Target, a GHKL domain-containing protein from Dorea longicatena: MQIQVDEKLDFKCSYMKDVIRILGIFIDNAIEETRNMENGYIIIVAMNTEQGCLFSVTNNYKTKPELALMQQRGYTTKGENRGMGLYWAEELIKKNEIIHNMDITDTEVVQEIEIIKK

Starting nanobody, numbered sequentially along the chain: EVQLVESGGGLVQAGGSLRLFCAASGFTFIFTVMAWLRQAPGKRREWVALISIYGVTKYADSVKDRFTISRDNAKNTVSLQMNSLKPEDTAIYFCARRLPLRGFLWGQGTQVTVSS

Here is the predicted structure of the unmutated complex.
Amino acid sequence: MQIQVDEKLDFKCSYMKDVIRILGIFIDNAIEETRNMENGYIIIVAMNTEQGCLFSVTNNYKTKPELALMQQRGYTTKGENRGMGLYWAEELIKKNEIIHNMDITDTEVVQEIEIIKK
Amino acid sequence: EVQLVESGGGLVQAGGSLRLFCAASGFTFIFTVMAWLRQAPGKRREWVALISIYGVTKYADSVKDRFTISRDNAKNTVSLQMNSLKPEDTAIYFCARRLPLRGFLWGQGTQVTVSS
Repeated sequence: MQIQVDEKLDFKCSYMKDVIRILGIFIDNAIEETRNMENGYIIIVAMNTEQGCLFSVTNNYKTKPELALMQQRGYTTKGENRGMGLYWAEELIKKNEIIHNMDITDTEVVQEIEIIKK
Repeated sequence: EVQLVESGGGLVQAGGSLRLFCAASGFTFIFTVMAWLRQAPGKRREWVALISIYGVTKYADSVKDRFTISRDNAKNTVSLQMNSLKPEDTAIYFCARRLPLRGFLWGQGTQVTVSS
């Protein structure tokens, strides 16, 4: 796991607890995808932007993620569902009007959120 | 593979309105932040408006309350409704997709000219 943070990361918002939960969900999903890979990696970036702050979680994968599965709402009747974490991230993102961007390349999944200061 | 094709630009009188359109292909549109950028002569390209995958919008202060960005995920299109246009809105307008780590990929652009 590699972590890159701007030297003077400067941001504050009233919903910082929700931001931390969203990032935790992205990181947990990246760990689940990479834990059984010999060449698995996770890259976490936090940086200033002109409008605020951006947080990015990138991981590689063995099997390209399917969009339908990533959008499924999970439930926990007597078992676990892989979609439960992404469901909660989506709810927190919508609640706080956070800018969320995702990209799936041939080698990586990127999940980004951006916090606009003004 | 990625294509961003702008249309709807032209010459308009100050106070007028114009609607720009962008057709997007070659990427997963529904999970991508889309934006409009603009570049006036002699100035740096600046972002104007953006719209996230959940429909959250943000605007530059200079266009707030005059411009409206919208998206149609079924057609992979983005629009920019521009009202109360001013001469300082004169620029080439670019449809753009957000790239990881604060970058943009933009199209060829469409010219908007606002006469006084």

Every structure and binding outcome here is a computed prediction, not a measurement.

Q: In which direction does the binder swap Tyr54Gly shift predicted affinity?

A: Downward. In CDR2, Tyr54 lies against the target's Glu90, Ile93, Lys94 and His100. Glycine only grazes Glu90 and Lys94, so it probably leaves a useful surface between helix and strand uncovered.

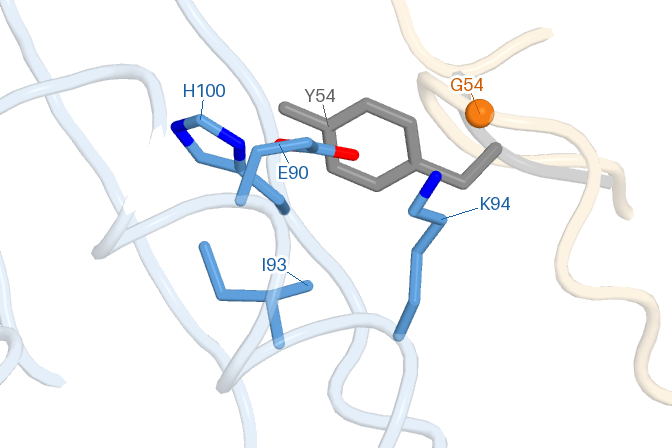
Tyr54Gly, with the old side chain gray, the new residue orange, and target Glu90, Ile93, Lys94 and His100 blue. In every panel, a dashed line is a polar contact in that particular model; the text goes by what most predictions agree on, which may be fewer bonds.

Q: Up, down or flat: how does Tyr54Arg affect modelled binding?

A: Down. Arginine forms a salt bridge with target Glu90 but lets go of Ile93, Lys94 and His100. Pairing charges apparently does not repay that lost coverage, and the starting design remains the parent.

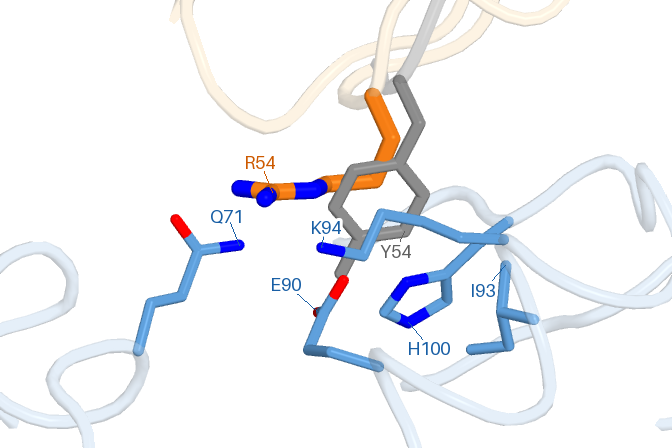
Tyr54Arg with target Gln71, Glu90, Ile93, Lys94 and His100.

Q: Would Leu50Phe be considered an affinity-maturing swap?

A: No, it is predicted to erode affinity severely. Leu50 in CDR2 rests on target Ile99, whereas the mutant cannot be reliably placed on the target. The rigid ring may be too bulky here, though there are no new contacts to confirm it.

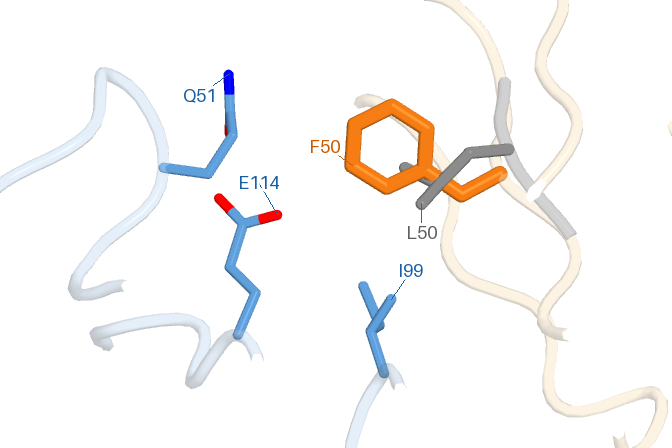
Leu50Phe with target Gln51, Ile99 and Glu114.

Q: Which way does Pro100Ser move affinity?

A: Neither way; predicted affinity is about unchanged, and the parent stays. Pro100 in CDR3 sits on target Asp103 and Val110, while serine only brushes these and Glu112. The binder's CDR1 also loses contact with target Leu67 and Gln71, so none of this packing appears essential.

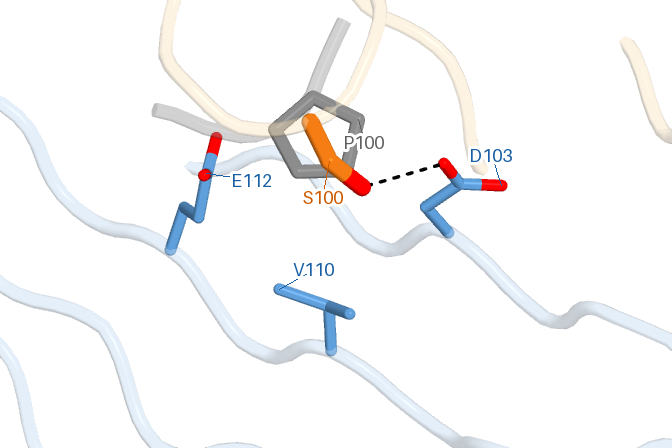
Pro100Ser with target Asp103, Val110 and Glu112.

Q: Does binding go up, go down or stay flat with Thr32Val?

A: Predicted binding goes up, and this mutant becomes the parent. Both side chains at this CDR1 position merely skim target Asn101 and Met102, so direct contacts do not explain the gain. Replacing a hydroxyl with a methyl may resettle the loop: binder Phe31 gains target Ile104 and leaves Gln71, while binder Thr28 leaves target Leu67.

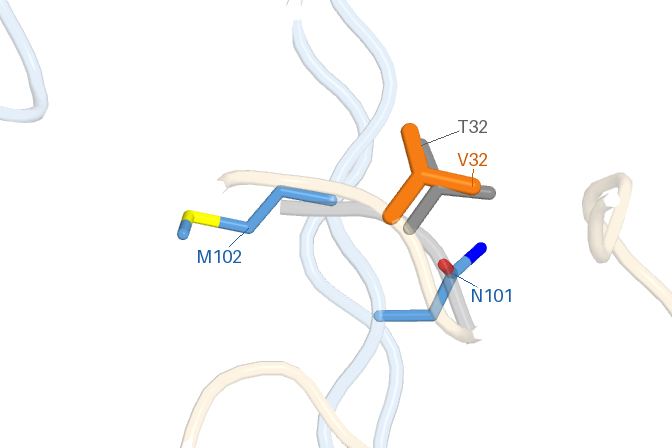
Thr32Val with target Asn101 and Met102.

Q: Would Ser52Arg together with Tyr54Glu mature affinity?

A: No, computed affinity falls sharply. In the parent, Ser52 lightly touches target Ile99 and His100, and Tyr54 covers its patch with a hydrogen bond to target His100. The double mutant has no dependable binding position, so the damage cannot be assigned to either CDR2 swap.

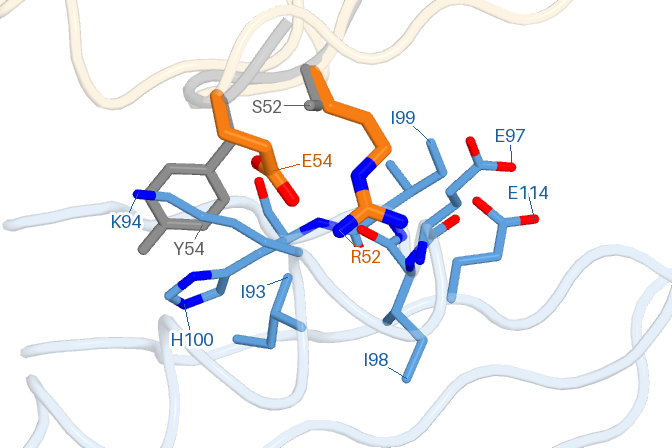
Ser52Arg and Tyr54Glu laid onto the parent's pose, with target residues including Ile93, Lys94, Ile99 and His100.

Q: In which direction do Val33Thr and Tyr54Glu together shift affinity?

A: Upward; affinity is expected to rise, and both swaps enter the parent. Thr33 in CDR1 keeps valine's contacts with target Ile99 and Asn101 and adds a hydrogen bond to the backbone of His100, which valine's side chain cannot make. Glu54 preserves tyrosine's packing and its hydrogen bond to target His100, despite the like charge of nearby Glu90. Binder Lys58 also gains a hydrogen bond to the target's Glu97 backbone.

Neither swap earns the credit alone. Since Glu54 is accommodated here, however, Arg52 looks the likelier problem in the previous mutant.

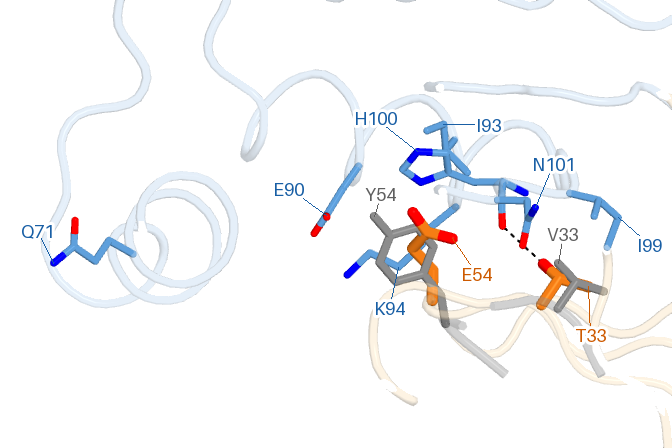
Val33Thr and Tyr54Glu with target residues including Glu90, Ile93, Lys94, Ile99, His100 and Asn101.

Q: Up, down or flat: what does Phe31Asn do to predicted binding?

A: Down. The parent's CDR1 ring nestles among target Glu66, Leu69, Met70, Met102 and Ile104. Asparagine keeps the backbone hydrogen bond with Met102 but lies against only that residue and Leu67, and binder Thr28 loses its hold on target Glu66. A small polar side chain seems poorly suited to this largely hydrophobic patch.

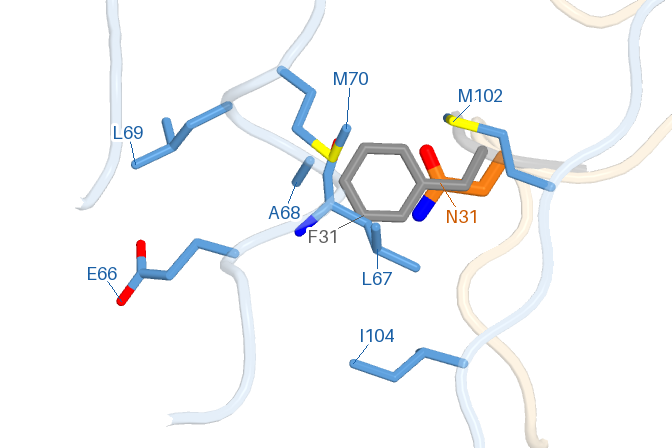
Phe31Asn with target residues including Glu66, Leu67, Leu69, Met70, Met102 and Ile104.

Q: Is Val56Phe an affinity-maturing swap?

A: No, it erodes modelled affinity. Both residues at this CDR2 position contact target Glu97 and Ile99. With the ring present, binder Thr33 and Ser52 lose target Ile99, although binder Leu50 gains it, and Lys58 loses its hydrogen bond. The extra bulk may displace its neighbours.

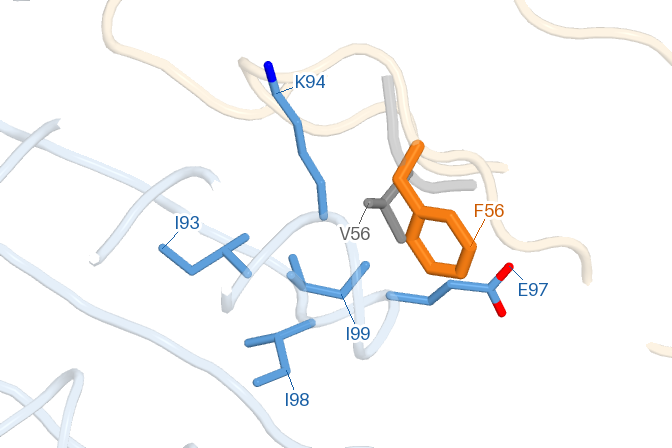
Val56Phe with target Ile93, Lys94, Glu97, Ile98 and Ile99.

Q: Which way does Glu54Thr shift affinity?

A: Downward; affinity is predicted to drop. Threonine still meets target Glu90 and Lys94 but loses Ile93 and His100, hydrogen bond included. As glycine and arginine also missed those residues, reaching them seems to matter more than relieving the like charge beside Glu90.

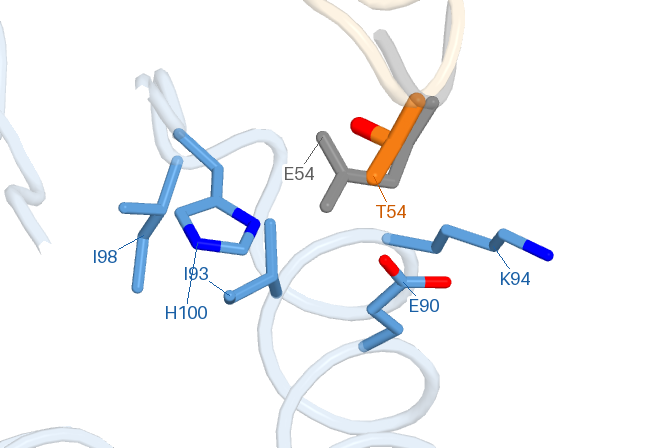
Glu54Thr with target Glu90, Ile93, Lys94, Ile98 and His100.

Q: Is binding up, down or flat when Val32Ser accompanies Pro100Val?

A: Computed binding is down. Binder position 32 stays at the fringe, now skimming only target Asn101, while Val100 keeps proline's contact with target Val110 but loses Asp103. Binder Thr28 also stops packing against target Glu66. Either swap could alter its loop's shape, and their effects cannot be separated.

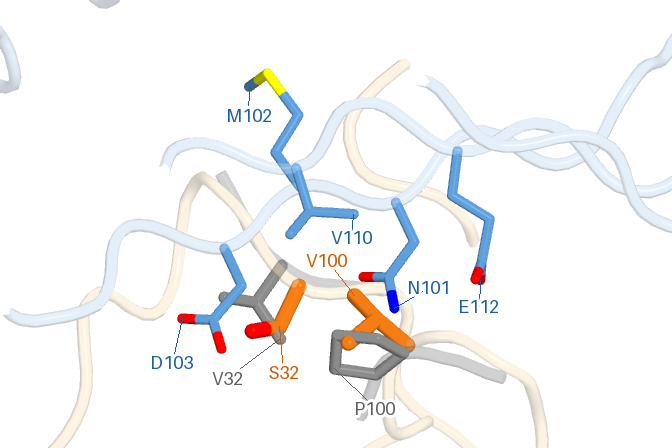
Val32Ser and Pro100Val with target Asn101, Met102, Asp103, Val110 and Glu112.

Q: Would Arg102Lys count as affinity maturation?

A: No, predicted affinity declines. Arg102 in CDR3 rests on target Thr49 and forms a salt bridge with Glu114. Lysine carries the same charge yet makes no lasting contact, and binder Lys58 loses its bond to target Glu97. The contacts alone do not establish which loss, if any, is responsible.

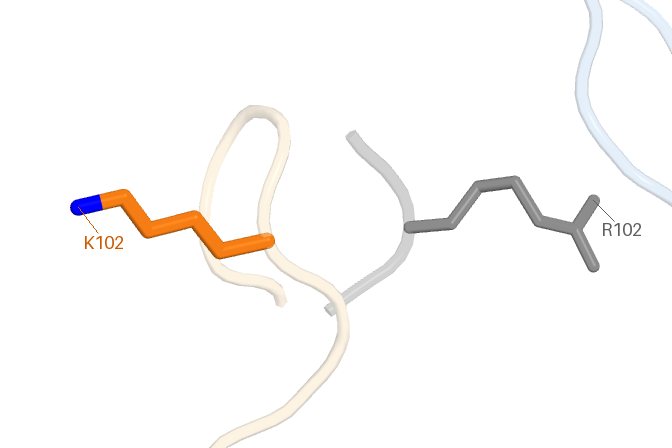
Arg102Lys, with the parent laid onto the mutant's pose and no target residue near enough to draw.

Q: In which direction does the pair Leu50Arg and Arg98Tyr move affinity?

A: Steeply downward, by prediction. Leu50 only grazes target Ile116, whereas Arg50 reaches Ile99 and pairs with Glu114. In CDR3, Tyr98 stays on target Asn101 but trades arginine's Glu114 salt bridge for a hydrogen bond to Glu112. Binder Thr33 loses its packing on target Ile99 and Asn101, and its hydrogen bonding rearranges. Disturbing this central strand contact may outweigh the gains, though neither swap is isolated.

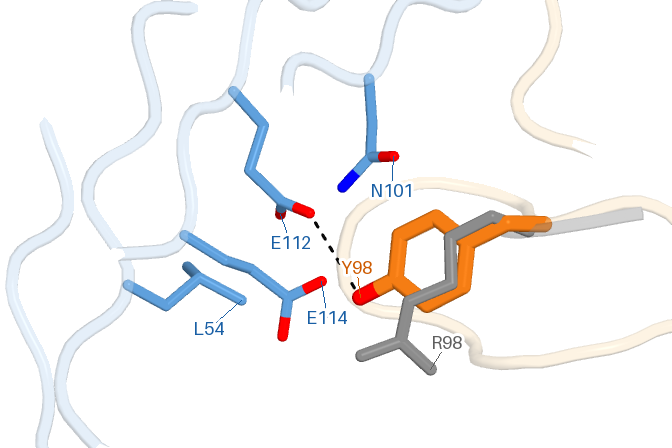
Arg98Tyr with target Leu54, Asn101, Glu112 and Glu114.

Q: Up, down or flat: how does the Val56Arg mutant fare?

A: Down in modelled binding. Where valine simply rests on target Glu97 and Ile99, arginine keeps Ile99, forms a salt bridge with Glu97 and hydrogen-bonds to the backbones of Lys94, Asn96 and Ile98. Yet, as with phenylalanine, binder Thr33 loses target Ile99 and binder Lys58 loses its bond, again suggesting that a large residue unsettles its neighbours.

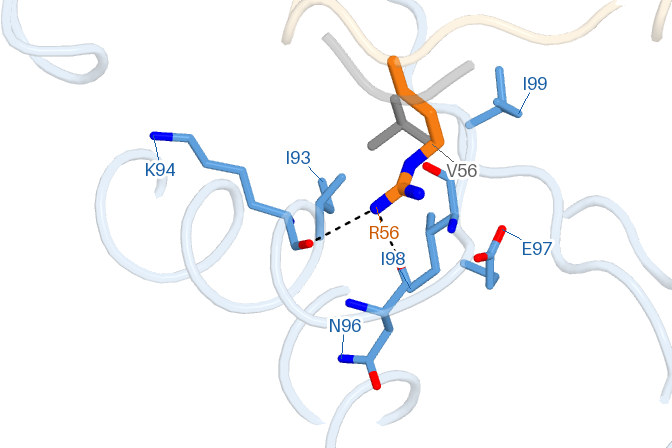
Val56Arg with target Ile93, Lys94, Asn96, Glu97, Ile98 and Ile99.

Q: Would Arg102Gly be considered affinity-maturing?

A: Yes, it is predicted to mature affinity, and it becomes the parent. Glycine gives up the salt bridge to target Glu114 and only brushes Thr49 and Leu54. Meanwhile binder Trp47 and Arg98 engage target Gln51, and binder Leu101 settles on target Met47. Removing the side chain may let CDR3 seat itself in a way that neither arginine nor lysine allows.

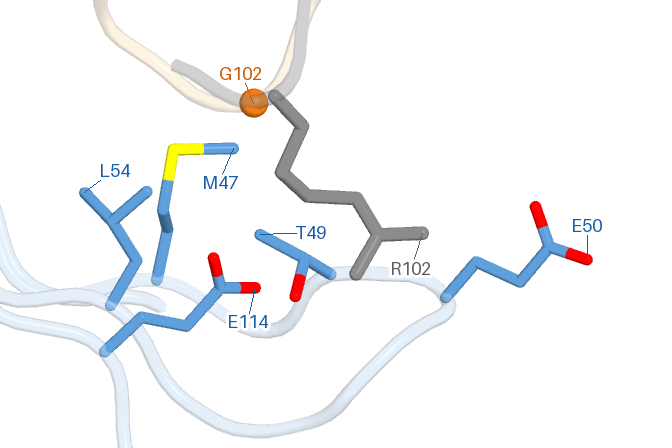
Arg102Gly with target Met47, Thr49, Glu50, Leu54 and Glu114.

Q: Which way does Pro100Glu push affinity?

A: Downward; it is expected to drop. Proline's packing on target Asp103 and Val110 gives way to a negative charge near Asp103, and CDR1 loses contacts with target Glu66 and Met70. Because serine was tolerated in an earlier parent, repulsion is a likelier cause than the missing ring.

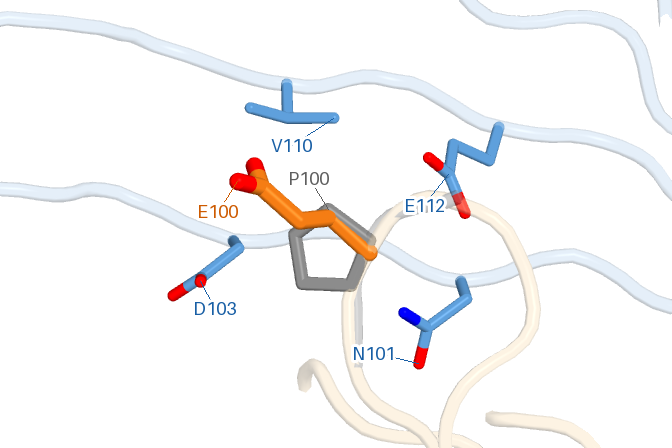
Pro100Glu with target Asn101, Asp103, Val110 and Glu112.

Q: Up, down or flat: how does Val56Ile affect predicted binding?

A: Flat, so the parent keeps valine. Isoleucine retains target Glu97 and exchanges Ile99 for Ile93, while binder Glu54 loses its packing on target Glu90. This modest increase in size seems to redistribute contacts without net benefit.

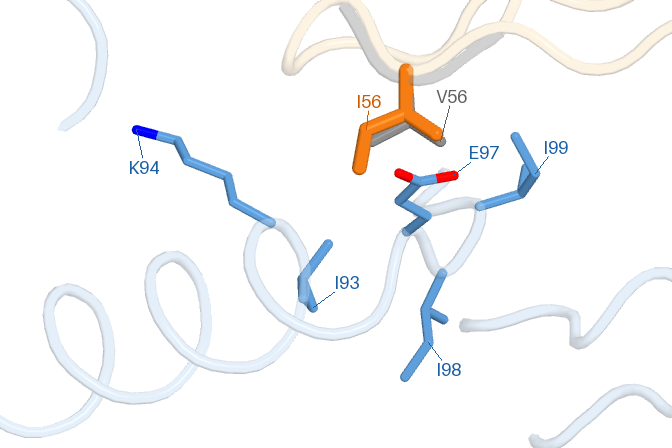
Val56Ile with target Ile93, Lys94, Glu97, Ile98 and Ile99.

The best design carries Thr32Val, Val33Thr, Tyr54Glu and Arg102Gly, and is predicted to bind far better than the starting nanobody.

Final sequence: EVQLVESGGGLVQAGGSLRLFCAASGFTFIFVTMAWLRQAPGKRREWVALISIEGVTKYADSVKDRFTISRDNAKNTVSLQMNSLKPEDTAIYFCARRLPLGGFLWGQGTQVTVSS

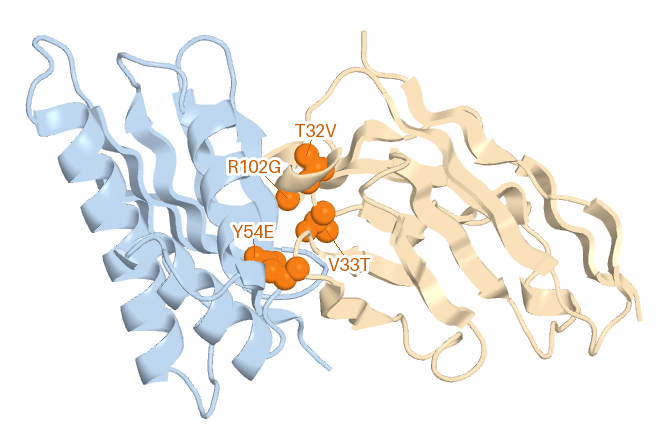
The final complex, with the target pale blue, the binder pale orange and the side chains that differ from the start as orange spheres.

The predictions favor a binder that grips the target strand from Ile99 to Ile104 and covers the surfaces beside it. In CDR1, that means a large hydrophobic residue like Phe31 against target Leu69, Met70, Met102 and Ile104, with valine next to it at 32. Thr33, adopted together with Glu54, both packs and hydrogen-bonds along the strand.

In CDR2, they favor a side chain at 54 that reaches target Ile93 and His100, as glutamate and tyrosine do; in the final design, Glu54 also pairs with target Arg73. A compact, branched residue at 56 appears to leave Lys58 free to bond to target Glu97. In CDR3, Arg97 and Arg98 pair with target Asp103 and Glu114, Leu101 covers target Val45 and Met47, and glycine is preferred to a long, charged side chain at 102.

The predictions disfavor asparagine at binder position 31, phenylalanine at 50, bulky residues at 56 and a negative charge at 100. Arginine at 50 or 52 and tyrosine at 98 also warrant caution, though each appears only in a double mutant. Across this surface, preserving the fit of neighbouring residues seems to count for more than adding a salt bridge.